# Shaping a nanobody against the protease Prp

The target is Prp, a ribosomal processing cysteine protease from Peptoniphilus. The sequence used here may be one domain of it.

Target sequence: MTEIVFFSSNNIFLGFEAKGHAYADNDSEEIVCAGISALTQTFYFSLLELLNFDESDIYDKQTDGYLMIRVNRKLADNEKVQLLFNSLKLGLDLIRMQFSENLKIEIQEVQND

The site spans helices bearing Tyr44, Phe45 and Glu55, strands bearing Ala18, Asp60, Gln62 and Leu67, and loops bearing Tyr23, Asp64 and Gly65.

Starting nanobody: QVQLQESGGGLVQAGGSLRLSCAASGGTSRIKVMAWFRQAPGKAREFAAGINTKDGSTDYEDSVKGRFTISRDNAKNTMYLQMNSLKPEDTAVYYCAAIVFIGLFSLRRAESYNYWGKGTQVTVSS

In silico complex, binder last:
């Protein structure tokens, strides 16, 4: 089971968090993790390569079975960035439709003080 | 593009030590994890040790734990594997590998790694 939470504030996506591993003897978990990894990696490098963000513009924590990517609100409040977030969520939703037991997706409202 | 070059392999008697080096070049600021894999003749390539370049945390396969130490010199973009108390079963080609994005696959799986060196031979005689 992989769990993904999108962080949102006033309908602006700010980031996401993904937790989970594919178990070696579970083909569905492996397919789902491959799809999630492709989509999240494409999102991350789209910020860097297509939108020319510096690495310092992206707050990320990447460890075994854990991925978090966050962009400050000023940078996130951008049509192209929001298109990338919505595209990521769309791709993950499409995976979930085929693998509903392997992927959970939530949106969490966060407060900006 | 990240490029990896191993060195330090060779022939050593059982109980001896070797230090492997892996020099990284090209786009090295994007490297998130570096690891050593090894492949014995007729066997699959298997994880030996890994290091997270951001927080320095390490991981070791059980058969090498306590004998091998992975480290990294950030200034030189070089990873090291100190191999002590070597055994004949440690004989393998040792590969340096790197990840520029940590997916949700295990970091012990070869498929998680984006870049690979050409390998260096380690032979441990009895």
């Amino acid at each position: 089971m992989t769990e993904i939470v999108f962080f949102s504030s006033n309908n602006i996506f700010l980031g996401f968090e993904a937790k989970g591993h594919a178990y070696a003897d579970n083909d569905s978990e492996e397919i789902v993790c491959a799809g999630i990894s492709a989509l999240t990696q494409t999102f991350y490098f789209s910020l860097l390569e297509l939108l020319n963000f510096d690495e310092s513009d992206i707050y990320d924590k990447q460890t075994d079975g854990y991925l978090m990517i966050r962009v400050n609100r000023k940078l996130a409040d951008n049509e192209k960035v929001q298109l990338l977030f919505n595209s990521l969520k769309l791709g993950l939703d499409l995976i979930r439709m085929q693998f509903s037991e392997n992927l959970k997706i939530e949106i969490q409202e966060v407060q900006n003080d | 593009q990240v490029q990896l070059q191993e060195s330090g392999g060779g022939l050593v008697q059982a109980g001896g030590s070797l230090r492997l080096s892996c020099a990284a070049s090209g786009g090295t600021s994007r490297i998130k994890v570096m690891a050593w894999f090894r492949q014995a003749p007729g066997k699959a390539r298997e994880f030996a040790a890994g290091i997270n370049t951001k927080d320095g945390s390490t991981d070791y396969e059980d058969s090498v734990k306590g004998r091998f130490t992975i480290s990294r010199d950030n200034a030189k973009n070089t990873m090291y594997l100190q191999m002590n108390s070597l055994k004949p079963e440690d004989t393998a080609v040792y590969y340096c590998a790197a990840i520029v994005f940590i997916g949700l696959f295990s970091l012990r799986r070869a498929e998680s790694y984006n870049y690979w060196g050409k390998g260096t031979q380690v032979t441990v005689s009895s």

Numbering is sequential along each chain and follows no antibody scheme. All structures and binding outcomes here are computed predictions, not measurements. Each variant is made from the working design, the best so far, and compared with it.

## Variant 1: F105G

Problem: If I introduce F105G, does predicted binding go down?

Solution: No, it holds about steady. The swap removes an aromatic ring from CDR3, the binder's third binding loop. Neither the start nor the variant has a reliable placement on Prp, so contacts cannot explain the result. The start remains the working design.

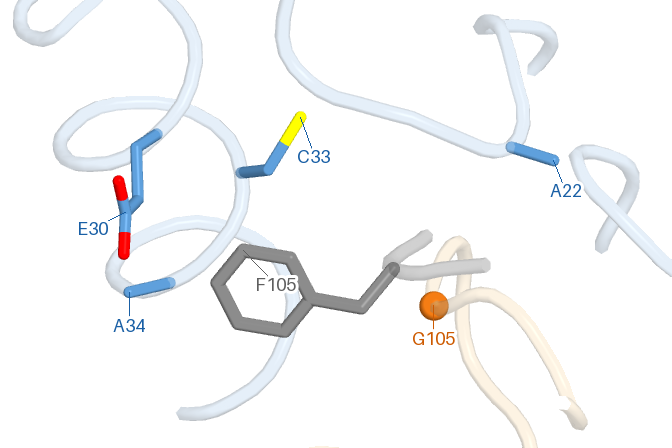
F105G near target Ala22, Glu30, Cys33 and Ala34, with the old side chain gray, the new one orange and target residues blue. The close-ups each come from a single predicted structure, whose polar contacts are dashed; only those that persist from model to model count as bonds in the text.

## Variant 2: F101V+I102E+L104V+R109K

Problem: Explain briefly how F101V+I102E+L104V+R109K changes binding.

Solution: It erodes predicted binding and is dropped. Three hydrophobic CDR3 residues shrink or gain a charge, while position 109 stays positive. Lost nonpolar surface may be the cause, but there is no dependable complex to check.

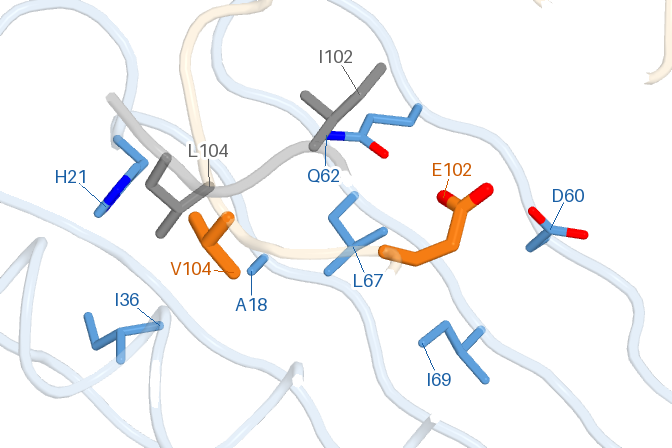
L104V and I102E, with target Ala18, Ile36, Asp60, Gln62 and Leu67.

## Variant 3: S29D+R30W+V100T+I102P

Problem: S29D+R30W+V100T+I102P: good idea or bad idea for binding?

Solution: Bad idea; modelled binding drops, and the start stays. CDR1 becomes more negative and gains a large ring, while CDR3 gains a hydroxyl and a backbone-restricting proline. The placement is still uncertain, and no single swap can be blamed.

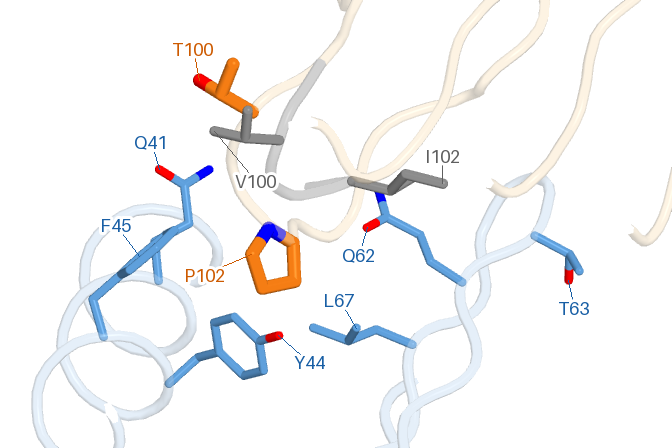
I102P and V100T, with target Tyr44, Phe45, Gln62 and Thr63.

## Variant 4: S29F+L104V

Problem: Does binding fall if I introduce S29F+L104V?

Solution: Yes, it is predicted to drop, so neither swap is kept. CDR1 gains an aromatic side chain and a CDR3 leucine shortens to valine. No trustworthy contacts show which change matters.

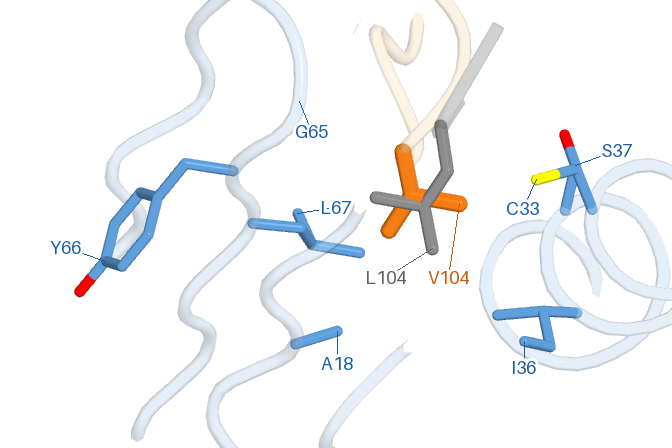
L104V, with target Ala18, Cys33, Ile36 and Gly65.

## Variant 5: R30N

Problem: What does R30N do to binding?

Solution: It boosts predicted binding, and R30N enters the working design. The binder now takes a credible position on Prp, with Asn30 in CDR1 just brushing target Leu48 and Glu55. Such faint contacts hardly explain the gain. Perhaps a compact polar side chain fits beside these helical residues more easily than a long arginine.

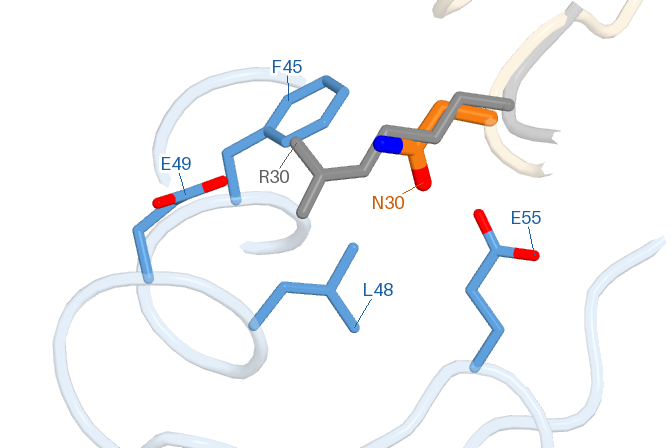
R30N, with target Phe45, Leu48, Glu49 and Glu55.

## Variant 6: N30H

Problem: Is N30H a good idea or a bad one for binding?

Solution: A bad one; computed binding falls sharply, and Asn30 stays. The asparagine only grazes target Leu48 and Glu55, yet with histidine the whole placement becomes uncertain. The ring may be too bulky here, though the contacts do not account for so large a loss.

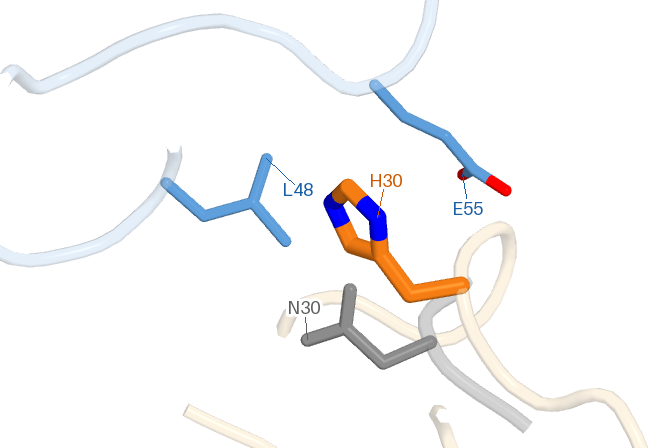
N30H, with target Leu48 and Glu55.

## Variant 7: K32R

Problem: If I make K32R, does binding go down?

Solution: Yes, predicted binding drops, and the variant is set aside. Lys32 in CDR1 forms a salt bridge with target Asp60, hydrogen-bonds to Tyr44 and rests against Tyr44 and Gln62. Arginine keeps the charge, but the complex is no longer well defined. Positive charge alone seems insufficient in this background.

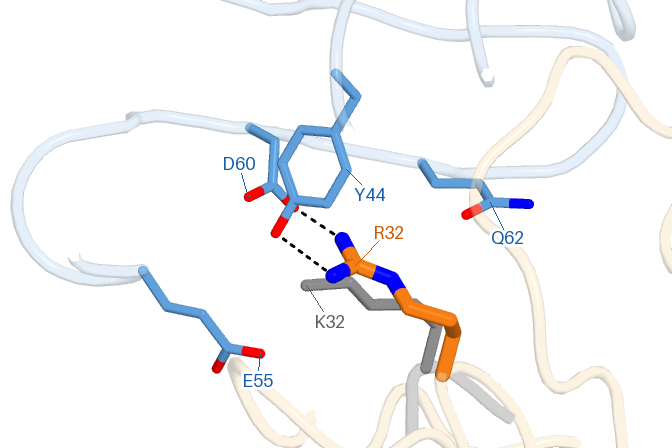
K32R, with target Tyr44, Glu55, Asp60 and Gln62.

## Variant 8: L104I+L107H

Problem: Describe how L104I+L107H changes binding.

Solution: It severely erodes modelled binding and is discarded. Binder Leu104 nestles against target Ala18, Cys33, Ile36 and Gly65, with a backbone hydrogen bond to Ser37. Binder Leu107 only skims target Asp64. The variant has no convincing placement. Isoleucine branches closer to the backbone and may fit poorly, but the histidine could also contribute.

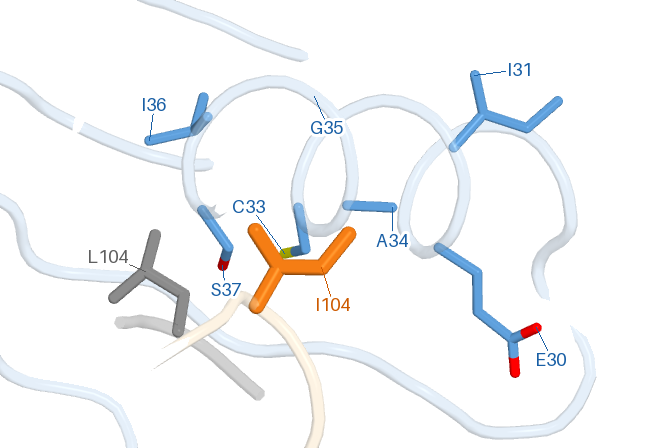
L104I laid onto the earlier design's pose, with target Cys33, Ala34, Ile36 and Ser37.

## Variant 9: F105G

Problem: F105G with Asn30 in place: good idea or bad idea?

Solution: Bad idea here; predicted binding drops, and the swap is not kept. Binder Phe105 lies against target Ala34 and Ser37. Glycine has no side chain to do this and loosens the backbone, either of which could explain why this variant fails to settle on Prp.

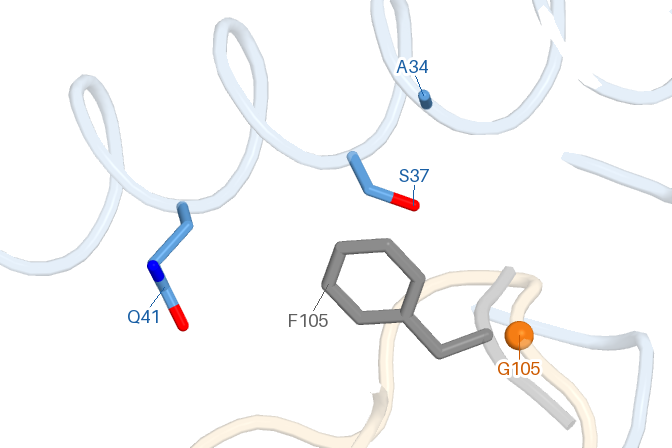
F105G, with target Ala34, Ser37 and Gln41.

## Variant 10: F101V+L107R

Problem: Does introducing F101V+L107R lower binding?

Solution: Yes, computed binding plunges, and the pair is rejected. Binder Phe101 sits among target Thr40, Gln41, Tyr44, Phe45, Gln62, Leu67 and Ile69, spanning helix and strand. Binder Leu107 hardly reaches target Asp64. The variant cannot be placed reliably. Losing the ring is the likelier cause, although the pair does not isolate it.

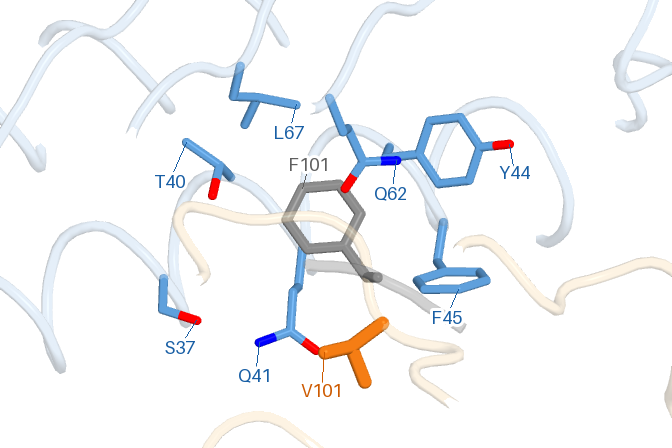
F101V, with target Thr40, Tyr44, Phe45 and Leu67.

## Variant 11: F101M

Problem: Explain briefly what F101M does to binding.

Solution: It greatly weakens predicted binding, so Phe101 stays. Methionine is hydrophobic too, yet no clear complex survives. The pocket lined by target Tyr44, Phe45 and Leu67 appears to favor a flat, rigid ring over a flexible chain.

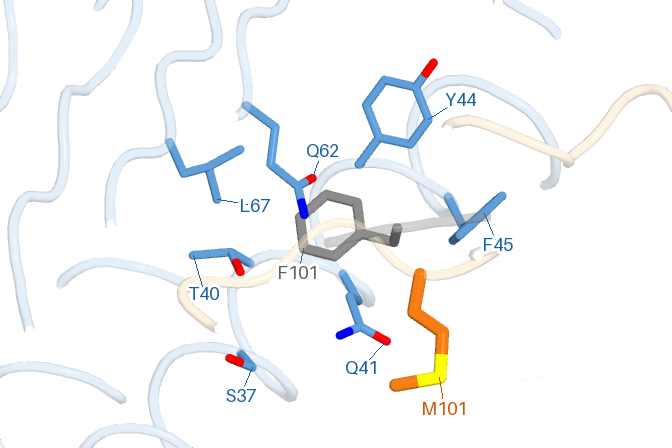
F101M, with target Tyr44, Phe45, Gln62 and Leu67.

## Variant 12: S29N+F101M+L104N+R109Y

Problem: How about S29N+F101M+L104N+R109Y, good idea or bad?

Solution: Bad; expected binding falls steeply, and nothing is kept. Binder Ser29 and Arg109 have only glancing contacts with target Glu55 and Glu30, respectively, and the variant has no settled position. F101M is already very costly alone. L104N may add to the harm by putting a polar amide where leucine meets target Ala18 and Ile36.

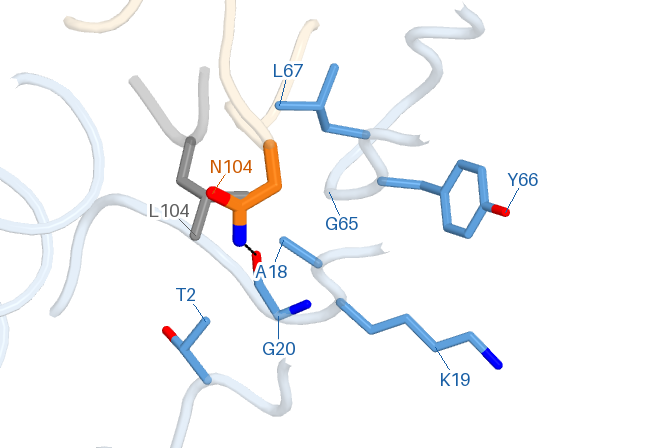
L104N, with target Ala18, Lys19, Gly65 and Tyr66.

## Variant 13: V100L+F105G

Problem: If I introduce V100L+F105G, does binding go down?

Solution: Yes, it drops in the prediction, and the working design stands. Binder Val100 leans on target Phe45, and binder Phe105 on target Ala34 and Ser37. After the swaps, the placement is doubtful. A larger side chain at 100 evidently does not offset F105G in this background.

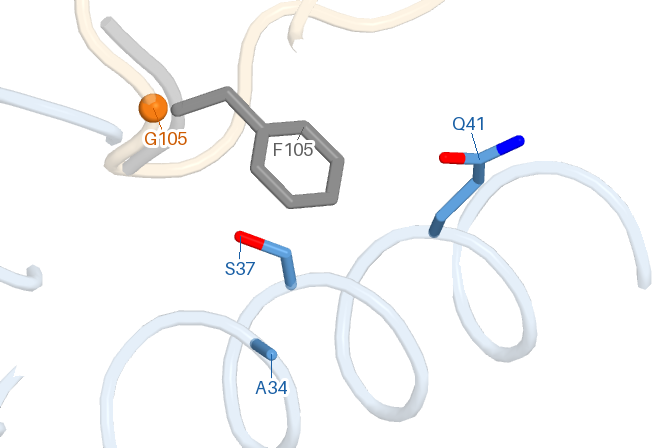
F105G, with target Ala34, Ser37 and Gln41.

## Variant 14: K32R+L107R

Problem: Sum up how K32R+L107R changes binding.

Solution: It boosts modelled binding, and both swaps carry forward. Where Leu107 only skims target Asp64, Arg107 makes a salt bridge and a backbone hydrogen bond to it. Binder Arg32 retains the bonds to target Tyr44 and Asp60 but loses lysine's packing. Binder Ser106 also comes to rest on target Ala22 and Tyr23.

Since K32R alone is unfavorable, L107R appears to drive the gain, plausibly through charge pairing. In variant 10, F101V may mask that benefit.

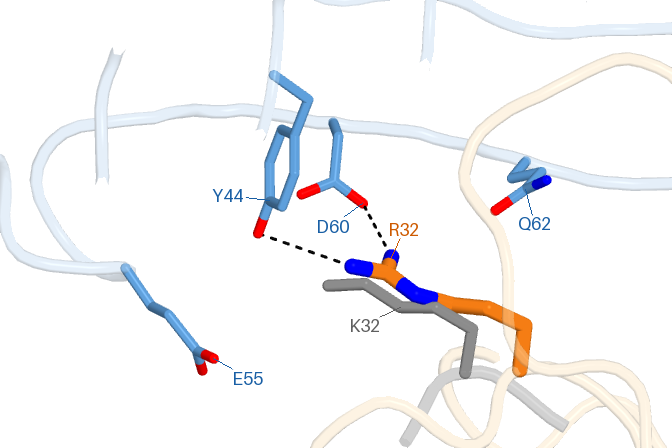
K32R, with target Tyr44, Glu55, Asp60 and Gln62.

## Variant 15: D55E+V100L

Problem: D55E+V100L: good idea or bad idea for binding?

Solution: Neither, really; predicted binding holds steady, and the pair is not adopted. Asp55 in the binder's CDR2 has no stable contact, and the longer glutamate only brushes target Gln62 and Thr63. Binder Val100 now grazes target Gln41, whereas leucine packs against Phe45. The added contact brings no clear net gain.

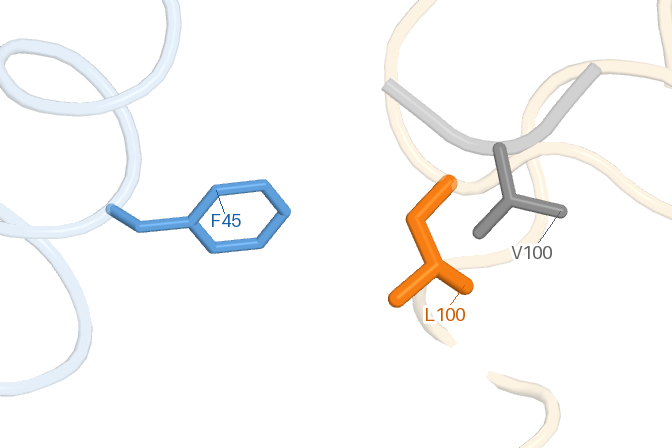
V100L, with target Phe45.

## Variant 16: I99L+V100L+F105G+S112N

Problem: Does binding go down with I99L+V100L+F105G+S112N?

Solution: No, computed binding goes up, and all four swaps join the working design. Binder positions 99 and 112 have no lasting target contact before or after. Position 100 again trades a light touch on target Gln41 for packing on Phe45. Binder Phe105 has a backbone-to-backbone hydrogen bond with target Gly65, while its glycine replacement only skims Ala22, Asp64 and Gly65.

The neighbors shift too. Binder Leu104 leaves target Ile36 and Ser37 and gains Lys19, and binder Ser106 hydrogen-bonds to target Asp64. Glycine's flexibility, unhelpful earlier, may be tolerated once Arg107 secures the loop, but no swap can be credited alone.

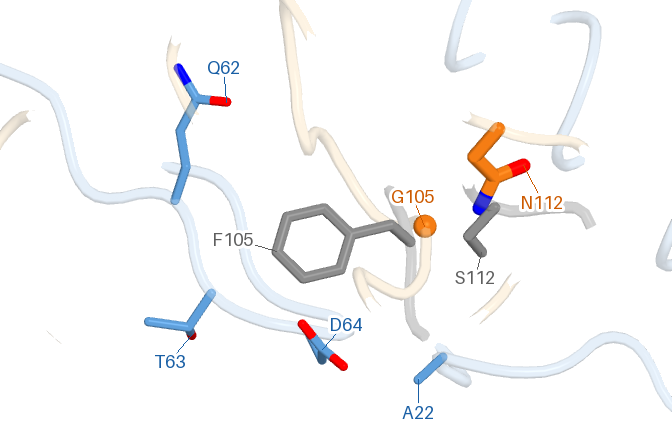
F105G and S112N, with target Ala22, Gln62, Thr63 and Asp64.

## Variant 17: D59L

Problem: Explain how D59L changes binding.

Solution: It raises predicted binding and is kept. Asp59 in CDR2 lies near target Asp64, another negative charge. Leucine makes no persistent contact, so relief of repulsion is the likely benefit. Elsewhere, target Glu55 gains a salt bridge with binder Arg32, while binder Lys54 packs against that glutamate and hydrogen-bonds to its backbone.

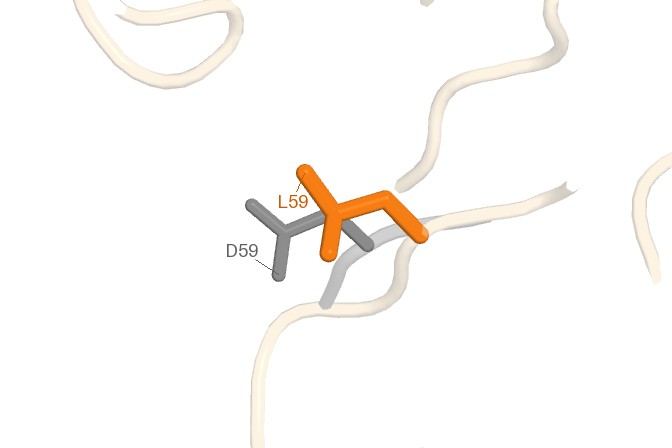
D59L, with no target residue close enough to be drawn.

## Variant 18: G103R

Problem: Is G103R a good or a bad idea for binding?

Solution: A bad idea; modelled binding falls sharply, and glycine stays. Binder Gly103 makes a backbone hydrogen bond to target Gln62, and with arginine the binder loses its defined position. There may be no room for a side chain, or the loop may need a bend that glycine adopts most easily.

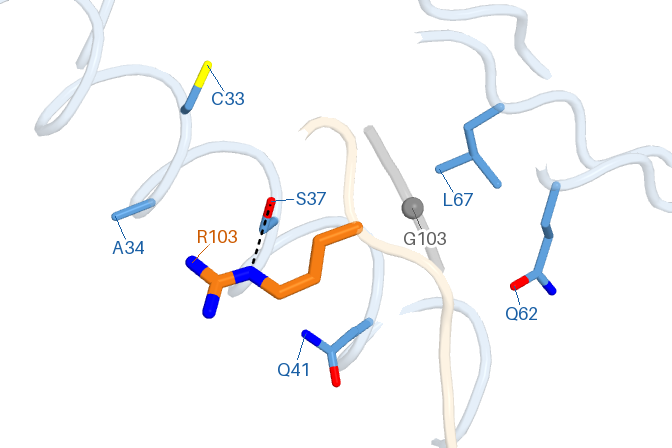
G103R, with target Cys33, Ser37, Gln41 and Gln62.

## Variant 19: G103I

Problem: If I introduce G103I, does binding go down?

Solution: Yes, predicted binding drops a long way, and the swap is rejected. No reliable complex remains to show the backbone bond to target Gln62. Charged and hydrophobic replacements both fail, which suggests a problem of size or backbone shape.

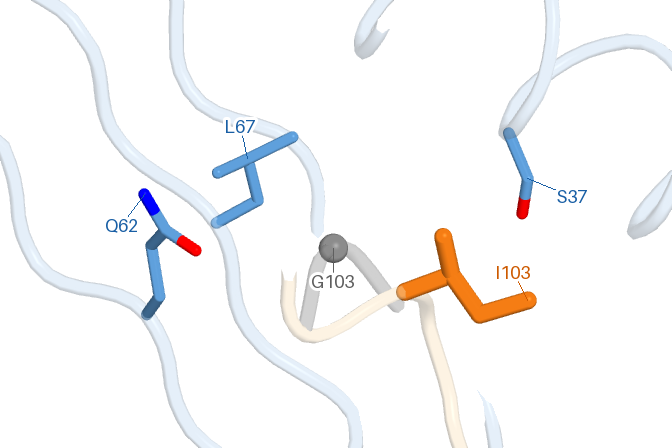
G103I, with target Ser37, Gln62 and Leu67.

## What Prp wants from a binder

The best design is variant 17, carrying R30N+K32R+D59L+I99L+V100L+F105G+L107R+S112N. It is predicted to bind far better than the start, with a confidently modelled interface.

Final sequence: QVQLQESGGGLVQAGGSLRLSCAASGGTSNIRVMAWFRQAPGKAREFAAGINTKDGSTLYEDSVKGRFTISRDNAKNTMYLQMNSLKPEDTAVYYCAALLFIGLGSRRRAENYNYWGKGTQVTVSS

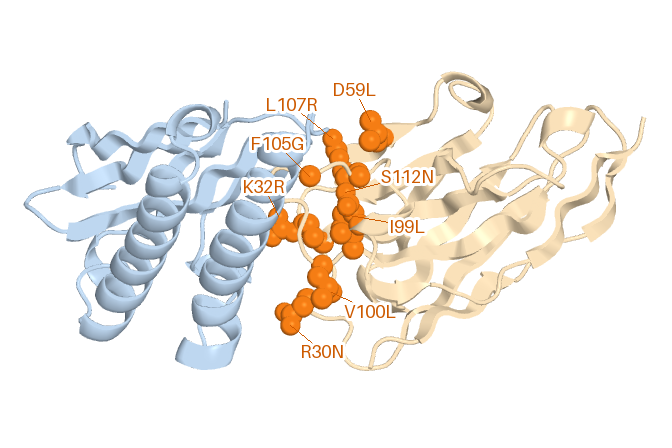
The whole final complex, with the target pale blue, the binder pale orange and side chains that differ from the start as orange spheres.

The predictions favor a hydrophobic center in CDR3. Aromatic Phe101 sits among target Thr40, Gln41, Tyr44, Phe45, Gln62 and Leu67. Binder Leu100 adds contact with target Phe45, and binder Leu104 covers target Ala18, Lys19, Gly65 and Tyr66. Backbone hydrogen bonds tie binder Ile102 and Gly103 to target Gln62, and binder Leu104 and Gly105 to target Gly65.

Around that center, they favor positive side chains facing the target's acids: Arg32 with Glu55 and Asp60, Lys54 with Asp60, and Arg107 with Asp64. Small polar residues suit the edges, where binder Asn30 hydrogen-bonds to target Glu49, and binder Ser106 to target Tyr23 and Asp64. Binder Arg109 also rests on that tyrosine.

They disfavor losing the ring at binder position 101, bulk at 103, histidine or arginine at 30, and an acid at 59. Every variant replacing Leu104 also fares worse, though always alongside other swaps. K32R and F105G depend on their company, so a swap that is unfavorable alone can merit another look once the surrounding interface changes.